User: The target is an HTH araC/xylS-type domain-containing protein from Nostocales.

Target sequence: MLEEMSQENSYSNLVIQAISQHLKGEVPAIKTIAHNLATSVRNLQRELQTEGTSYQQLLDATRKELALRHLKKTDTPIHDVAFLLGFSEPSAFHRAFKRWTGKTPGAYRYVDC

Starting nanobody, numbered sequentially: QVQLVESGGGSVQAGGSLRLSCAASGSTFSISAMGWFRQAPGKEREGVAALLPSFGLTYYANSVKGRFTVSLDNAKNTVYLQMNSLKPEDTALYYCAAVDNLLVRVLRPEVYAYWGQGTQVTVSA

Predicted structure:
């Protein structure tokens, strides 16, 4: 899984890919991702810290990137996008998205053509 | 629609330094990755450095690690490539690229959607 990536951020890239694959309506726990990568939570946290990041930072950024993709590349209703990204209610997604981007999900979807 | 304009290229002697700039305009809000690529005569375009703004991660080709630094000024939507300890083999046309999709192969040119026209860097012995 690492043969096509830069070695310097290899744990971060693997975690991003794993989060993307597991983020299907629920936020994956770090334990789930560590198991997928055949490592311990402690080792995963240490390796990510060495790379200058953390599981929570990668999770938050991955949810942001997937949100942007869904809003730009699909007609998925905004509340369904929120659900797919593991938000329990649409208002939480709206607040997170505005924090990430400065825009509401609707403004983002219909303005960047 | 994202437009990219490179600047900062030129000629320098081996051991010297140059700083390339790439100003992004348009719908820059959606950019997921930005990177620098280069193409020497007779060679394929290759990845040099890239960054993922939302993740705070940077990537470098092995041939430039320790010599080149990529950075981003979010307020100006400008990515920079600081090139130190330049060698003749760094001579190439350097391109800035961007993409608005989640990426896994950030140093691969085929995954990028938006490209600048390139700026020439020439390093003499």
């Amino acid at each position: 899984m690492l043969e096509e990536m830069s070695q310097e951020n290899s744990y971060s890239n693997l975690v991003i890919q794993a989060i993307s694959q597991h983020l299907k309506g629920e936020v994956p726990a770090i334990k789930t991702i560590a198991h997928n990568l055949a490592t311990s939570v402690r080792n995963l946290q240490r390796e990510l810290q060495t790379e200058g990041t953390s599981y929570q930072q990668l999770l938050d950024a991955t949810r942001k990137e997937l949100a942007l993709r869904h809003l730009k590349k699909t007609d998925t209703p905004i509340h369904d996008v929120a659900f797919l990204l593991g938000f329990s209610e649409p208002s939480a997604f709206h607040r997170a998205f505005k924090r990430w981007t400065g825009k509401t999900p609707g403004a983002y979807r219909y303005v960047d053509c | 629609q994202v437009q990219l304009v490179e600047s900062g290229g030129g000629s320098v002697q081996a051991g010297g330094s140059l700083r390339l700039s790439c100003a992004a305009s348009g719908s820059t809000f959606s950019i997921s990755a930005m990177g620098w690529f280069r193409q020497a005569p007779g060679k394929e375009r290759e990845g040099v450095a890239a960054l993922l703004p939302s993740f705070g991660l940077t990537y470098y080709a092995n041939s430039v690690k320790g010599r080149f630094t990529v950075s981003l000024d979010n307020a100006k939507n400008t990515v920079y490539l600081q090139m130190n300890s330049l060698k003749p083999e760094d001579t190439a046309l350097y391109y800035c690229a961007a993409v608005d999709n989640l990426l896994v192969r950030v140093l691969r040119p085929e995954v990028y959607a938006y490209w600048g026209q390139g700026t020439q860097v020439t390093v003499s012995a």

Expert: All structures and binding outcomes here are computed predictions, with no experimental measurement behind them.

User: Round 1 is L57A/Y59W, in the nanobody's CDR2. What happens?

Expert: L57 rests against target S12, while Y59 hydrogen-bonds to and lies against target N13. The pair ranks worse, with no reliable pose. Shortening the leucine or losing the tyrosine hydroxyl could each be responsible.

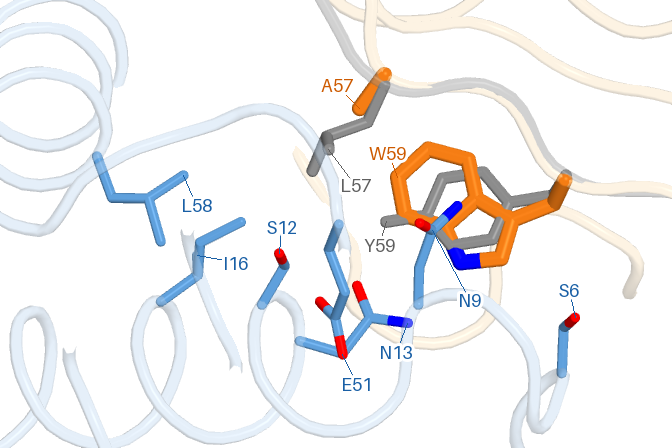
L57A/Y59W laid onto the earlier pose near target S12 and N13, with old side chains gray, new ones orange and target residues blue. Throughout, dashed lines are the polar contacts of just the one model drawn; the text goes by what most predictions agree on, which may be fewer bonds.

User: What about F29Y/L57N in round 2?

Expert: F29, in CDR1, touches target T101 and Y108, and L57 meets target S12. This comes out behind in the prediction, and its placement is uncertain. Both changes add polarity, which may not suit these contacts.

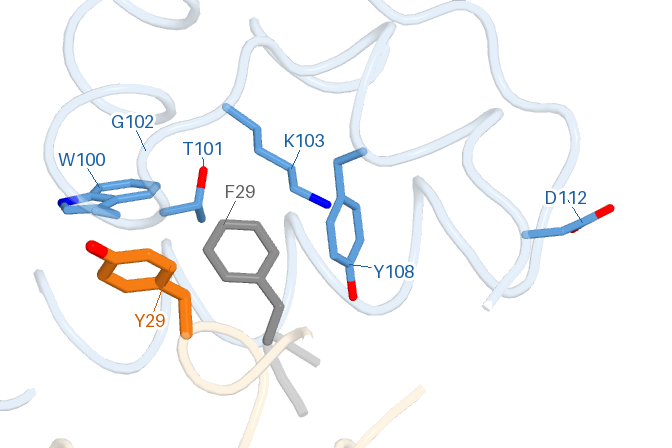
F29Y near target T101 and Y108.

User: Round 3 tries V99S/N101Y in CDR3.

Expert: Neither original residue touches the target consistently. The pair is predicted to be tolerated, without a gain. Y101 only grazes target R69, while F29 loses target T101 and S54 stops packing against target E65. The template stays.

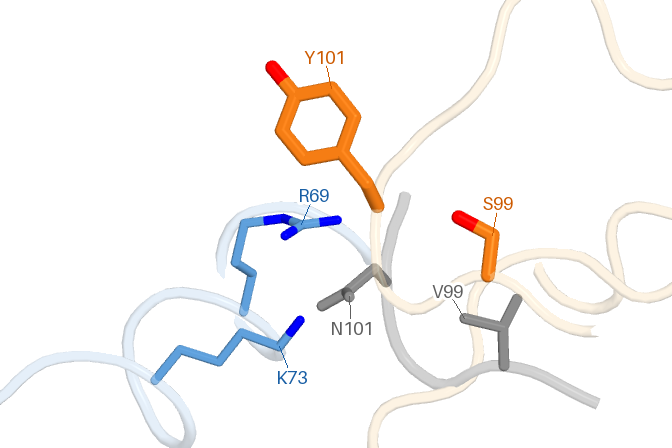
V99S/N101Y near target R69 and K73.

User: How does F55I/R105Y fare in round 4?

Expert: F55, in CDR2, nestles among target I16, L58, A61, T62 and E65; R105, in CDR3, has no lasting contact. The result is a predicted loss, without a dependable pose. Isoleucine may fill that largely nonpolar patch less well than a ring, although R105Y could contribute.

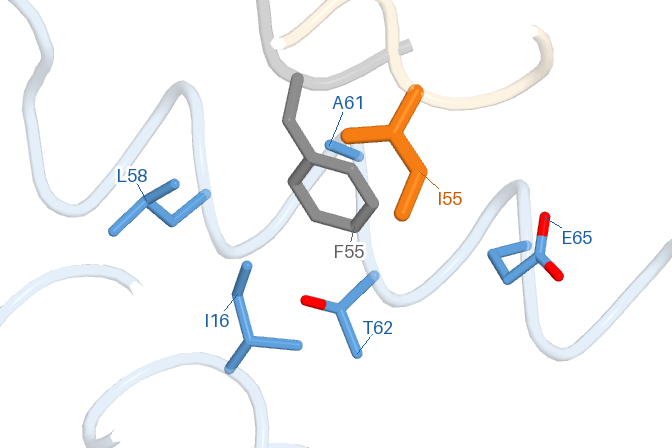
F55I beside target I16, L58, A61, T62 and E65.

User: And S27R/Y59R in round 5?

Expert: S27, in CDR1, just brushes target D112, and Y59 holds target N13. The variant scores below the template and cannot be placed with confidence, so no new contacts explain it.

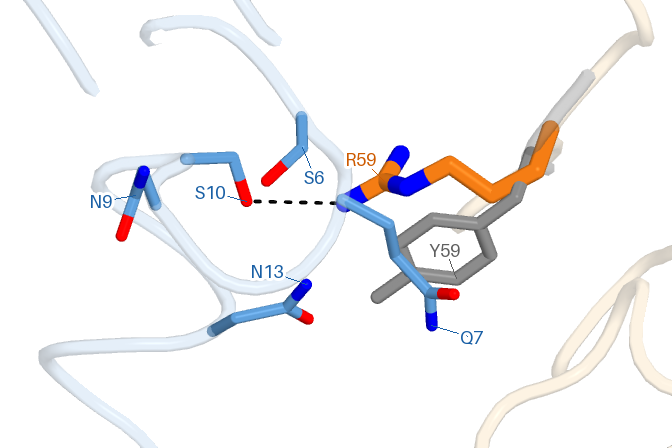
Y59R near target S10 and N13.

User: Round 6 is Y59K/R108Q.

Expert: Y59 is again the partner of target N13, while CDR3's R108 has no regular partner. This ranks worse, with an uncertain pose. Tryptophan, arginine and lysine at 59 all accompany losses, suggesting that tyrosine's ring and hydroxyl suit the site, though each comes with a second change.

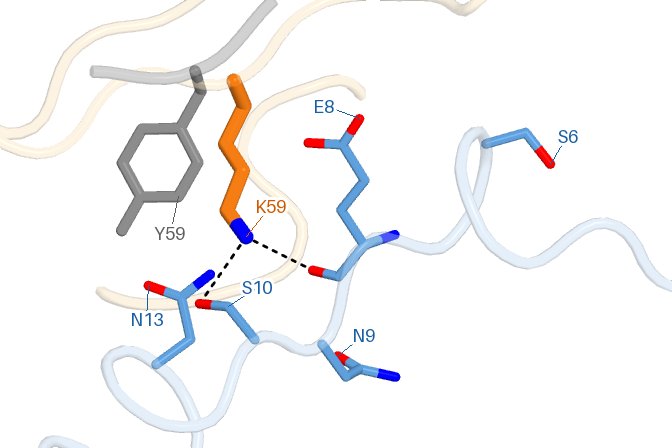
Y59K near target S10 and N13.

User: What does S30H do in round 7?

Expert: S30, in CDR1, only skims target K72 and Y108. The change brings a large predicted gain and becomes the template. H30 hydrogen-bonds to target E65 and leans on target L68, while F29 gives up target T101 and Y108. Histidine probably helps by offering both a hydrogen-bond donor and a flat surface, with more reach than serine.

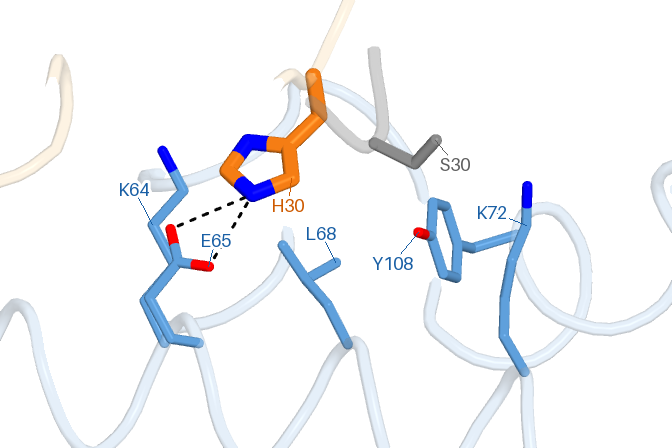
S30H near target E65, L68, K72 and Y108.

User: Round 8 makes E110S/V111D.

Expert: Both CDR3 residues lack stable target contacts. The pair comes out ahead in the prediction and is carried forward. The new side chains make no such contacts either, but the pose shifts and V104 gains a backbone hydrogen bond to target N13. The benefit may be indirect, through the loop's shape.

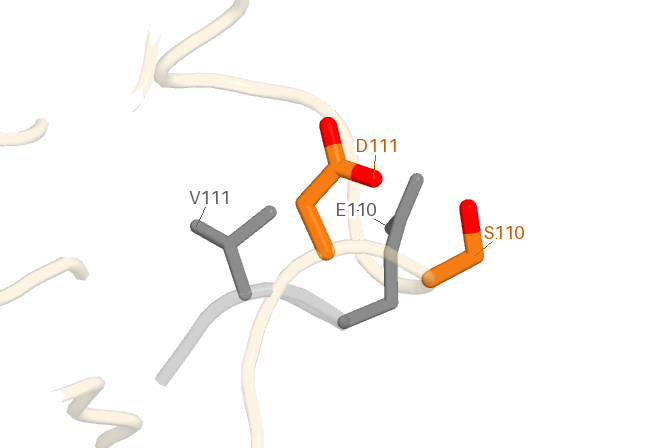
E110S/V111D, with no target residue close enough to draw.

User: Is T58S any different from the template in round 9?

Expert: T58, in CDR2, does not steadily engage the target. The variant ranks about level and is not kept. S58 is equally unengaged, so the methyl group seems dispensable, although V104's bond to target N13 disappears.

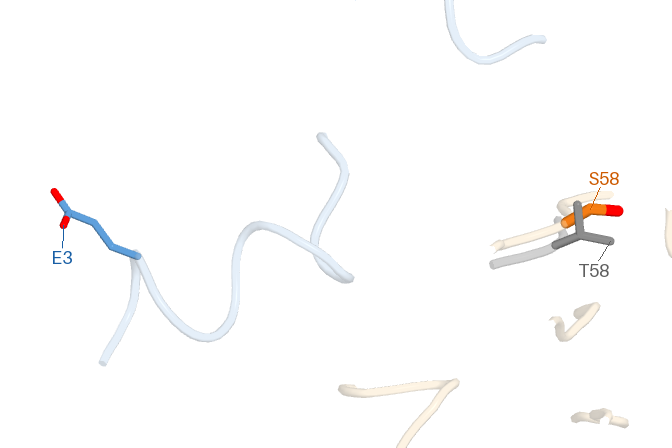
T58S near target E3.

User: Round 10 combines T58S/N101E.

Expert: T58 has no steady partner, and N101 grazes target R69. This is a large predicted loss. E101 still only grazes R69. H30 trades its hydrogen bond to target E65 for one to target Y108, and S54 loses its bond to target K64. Since T58S alone is neutral, the glutamate is implicated in this setting, perhaps by adding charge without forming a salt bridge.

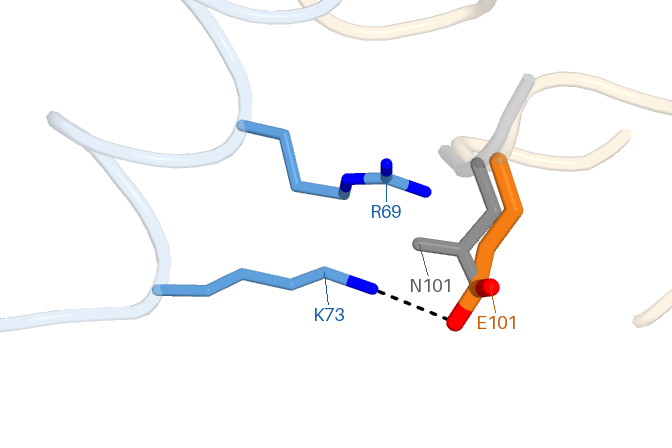
N101E near target R69 and K73.

User: What about D100I/L103I in round 11?

Expert: In CDR3, D100 now forms a salt bridge with target K73, and L103 brushes target N13. The variant scores far below the template. Neither isoleucine keeps a contact, the pose moves, and S32 in CDR1 loses its hydrogen bond to target E65. Removing the charge pair is a plausible cause, but L103I is not tested separately.

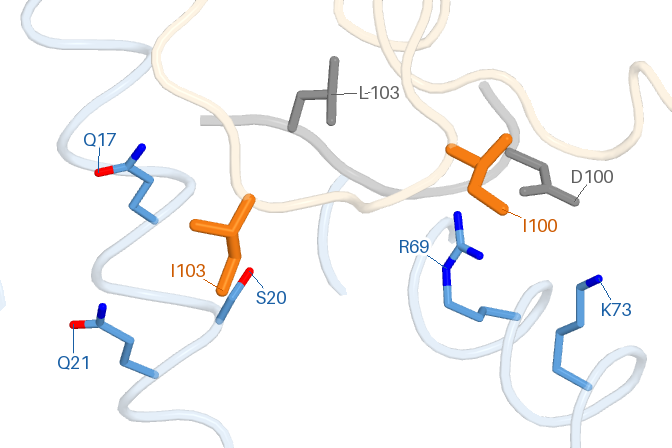
D100I/L103I near target Q17, R69 and K73.

User: Round 12 is S32N/R108H.

Expert: S32 hydrogen-bonds to target E65, and R108 lightly touches target E8. The pair is predicted to be highly damaging, leaving no trustworthy pose. Asparagine may be too bulky for the serine's place, though R108H could share the blame.

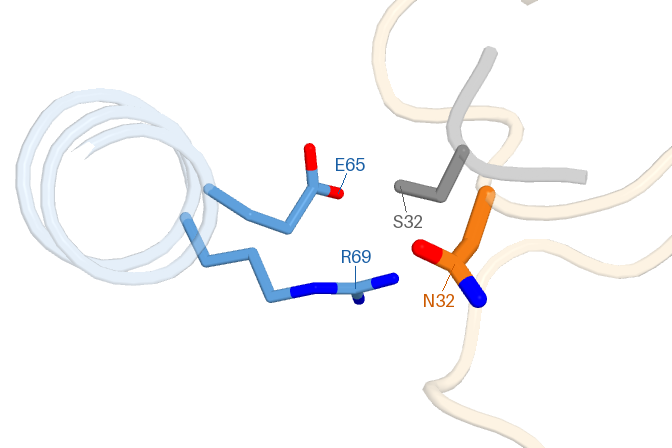
S32N near target E65 and R69.

User: And N101Q/V104L in round 13?

Expert: N101 skims target R69; V104 bonds to target N13 through its backbone and rests on target Q17. The prediction is essentially unchanged, so the template stays. L104 preserves both contacts, and the longer Q101 reaches R69 with a hydrogen bond, which brings no evident net benefit.

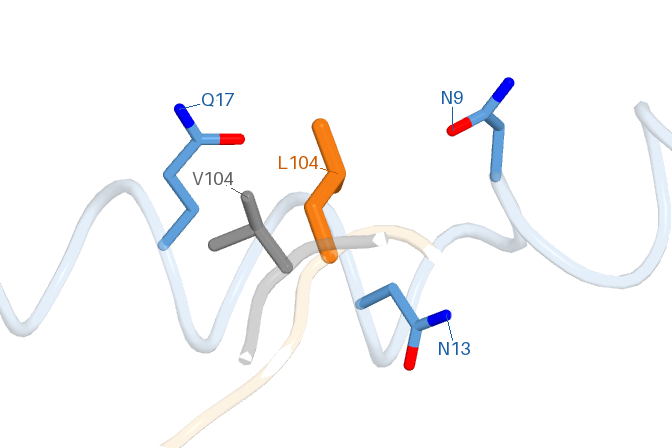
V104L near target N13 and Q17.

User: Round 14 tries H30G/N101D.

Expert: H30 bonds to target E65 and lies against both E65 and L68, while N101 brushes target R69. The pair scores about even and is not adopted. In a shifted pose, G30's backbone bonds to R69, which D101 only grazes. F29 picks up target K72, and Y59 gains target S10 and S12. Meanwhile S32, S54 and F55 lose contacts with target E65, K64 and L58, respectively. The rearrangement apparently offsets the missing histidine.

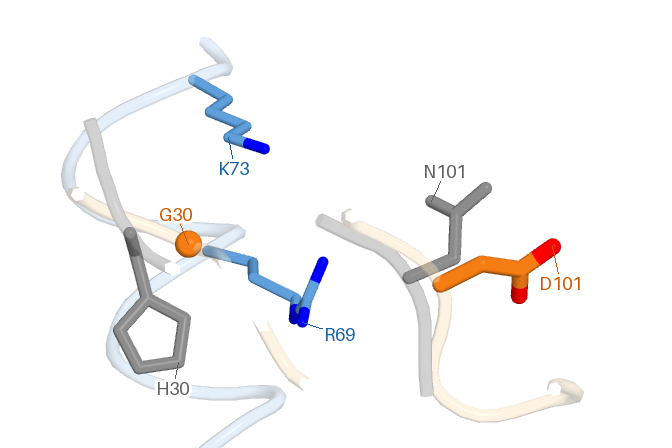
H30G/N101D near target R69 and K73, with the old binder laid onto the new pose.

User: How does N101E/L103P do in round 15?

Expert: N101 and L103 make only glancing contact with target R69 and N13, respectively. The pair is predicted to be advantageous and becomes the template. E101 forms salt bridges with target R69 and K73, P103's backbone bonds to target Q17, and Y59 bonds to target S12. L102 lets go of target I16, and V104 of target Q17. Given round 10, proline may shape the loop so that glutamate reaches both positive charges, but L103P is never tested alone.

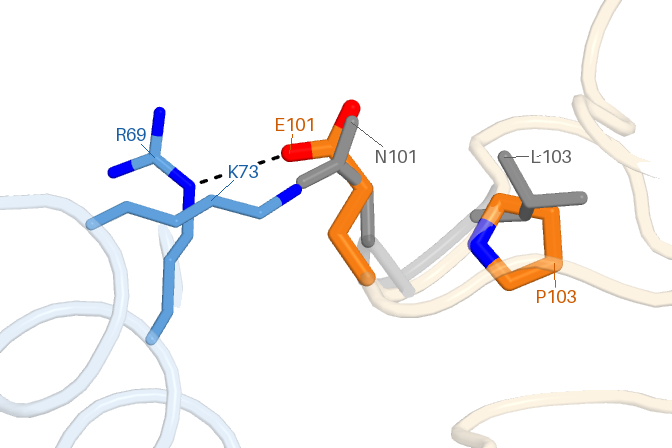
N101E/L103P near target R69 and K73.

User: Round 16 is L107K.

Expert: L107, in CDR3, sits against target Q7. The change ranks far worse. K107 forms a salt bridge with target E4 and touches target E8, but the pose shifts. A50 gains target M5, L57 moves from target T53 to S12, H30 stops packing against target E65, and Y59 loses its bond to S12. The new charge pair seems to draw the nanobody out of a better arrangement.

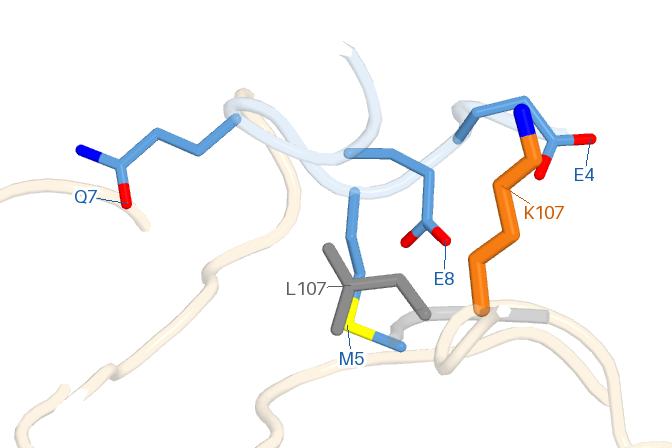
L107K near target E4, M5, Q7 and E8.

User: Which design is best overall?

Expert: The round 15 template, carrying S30H/N101E/L103P/E110S/V111D. It ranks far better than the start, with a confidently predicted interface.

Its sequence: QVQLVESGGGSVQAGGSLRLSCAASGSTFHISAMGWFRQAPGKEREGVAALLPSFGLTYYANSVKGRFTVSLDNAKNTVYLQMNSLKPEDTALYYCAAVDELPVRVLRPSDYAYWGQGTQVTVSA

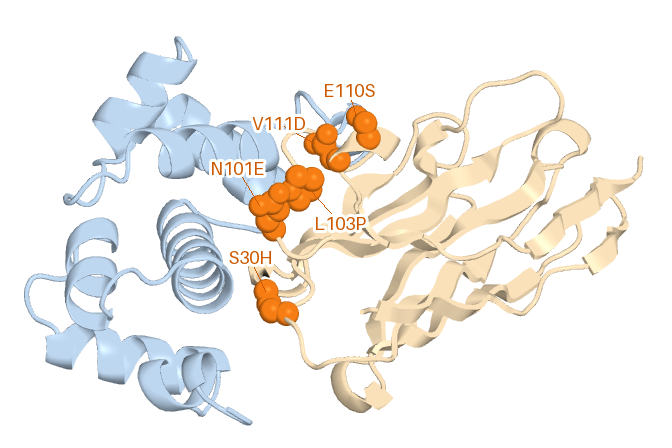
The whole final complex, with the target pale blue, the binder pale orange and side chains that differ from the start as orange spheres.

User: What does this target want from a binder?

Expert: The predictions favor hydrogen-bond donors around target E65, supplied by the nanobody's H30, S32 and S54, with L102 alongside. Histidine at 30 gives the clearest gain, though glycine with D101 keeps pace in another pose. They also favor phenylalanine at 55 against target I16, L58, A61 and T62, and tyrosine at 59 by target S12 and N13, although that evidence comes from paired changes.

Target R69 and K73 suit acidic residues at 100 and 101, with E101 helping only alongside P103. The backbone at 103 and 104 engages target Q17 and N13, while S110/V111D-type edits away from the interface, here E110S/V111D, may help indirectly.

The predictions argue against lysine in place of L107 and, less firmly, against removing D100's charge, enlarging S32, or replacing F55, L57 or Y59. A new salt bridge is no guarantee of a predicted gain if the surrounding contacts suffer.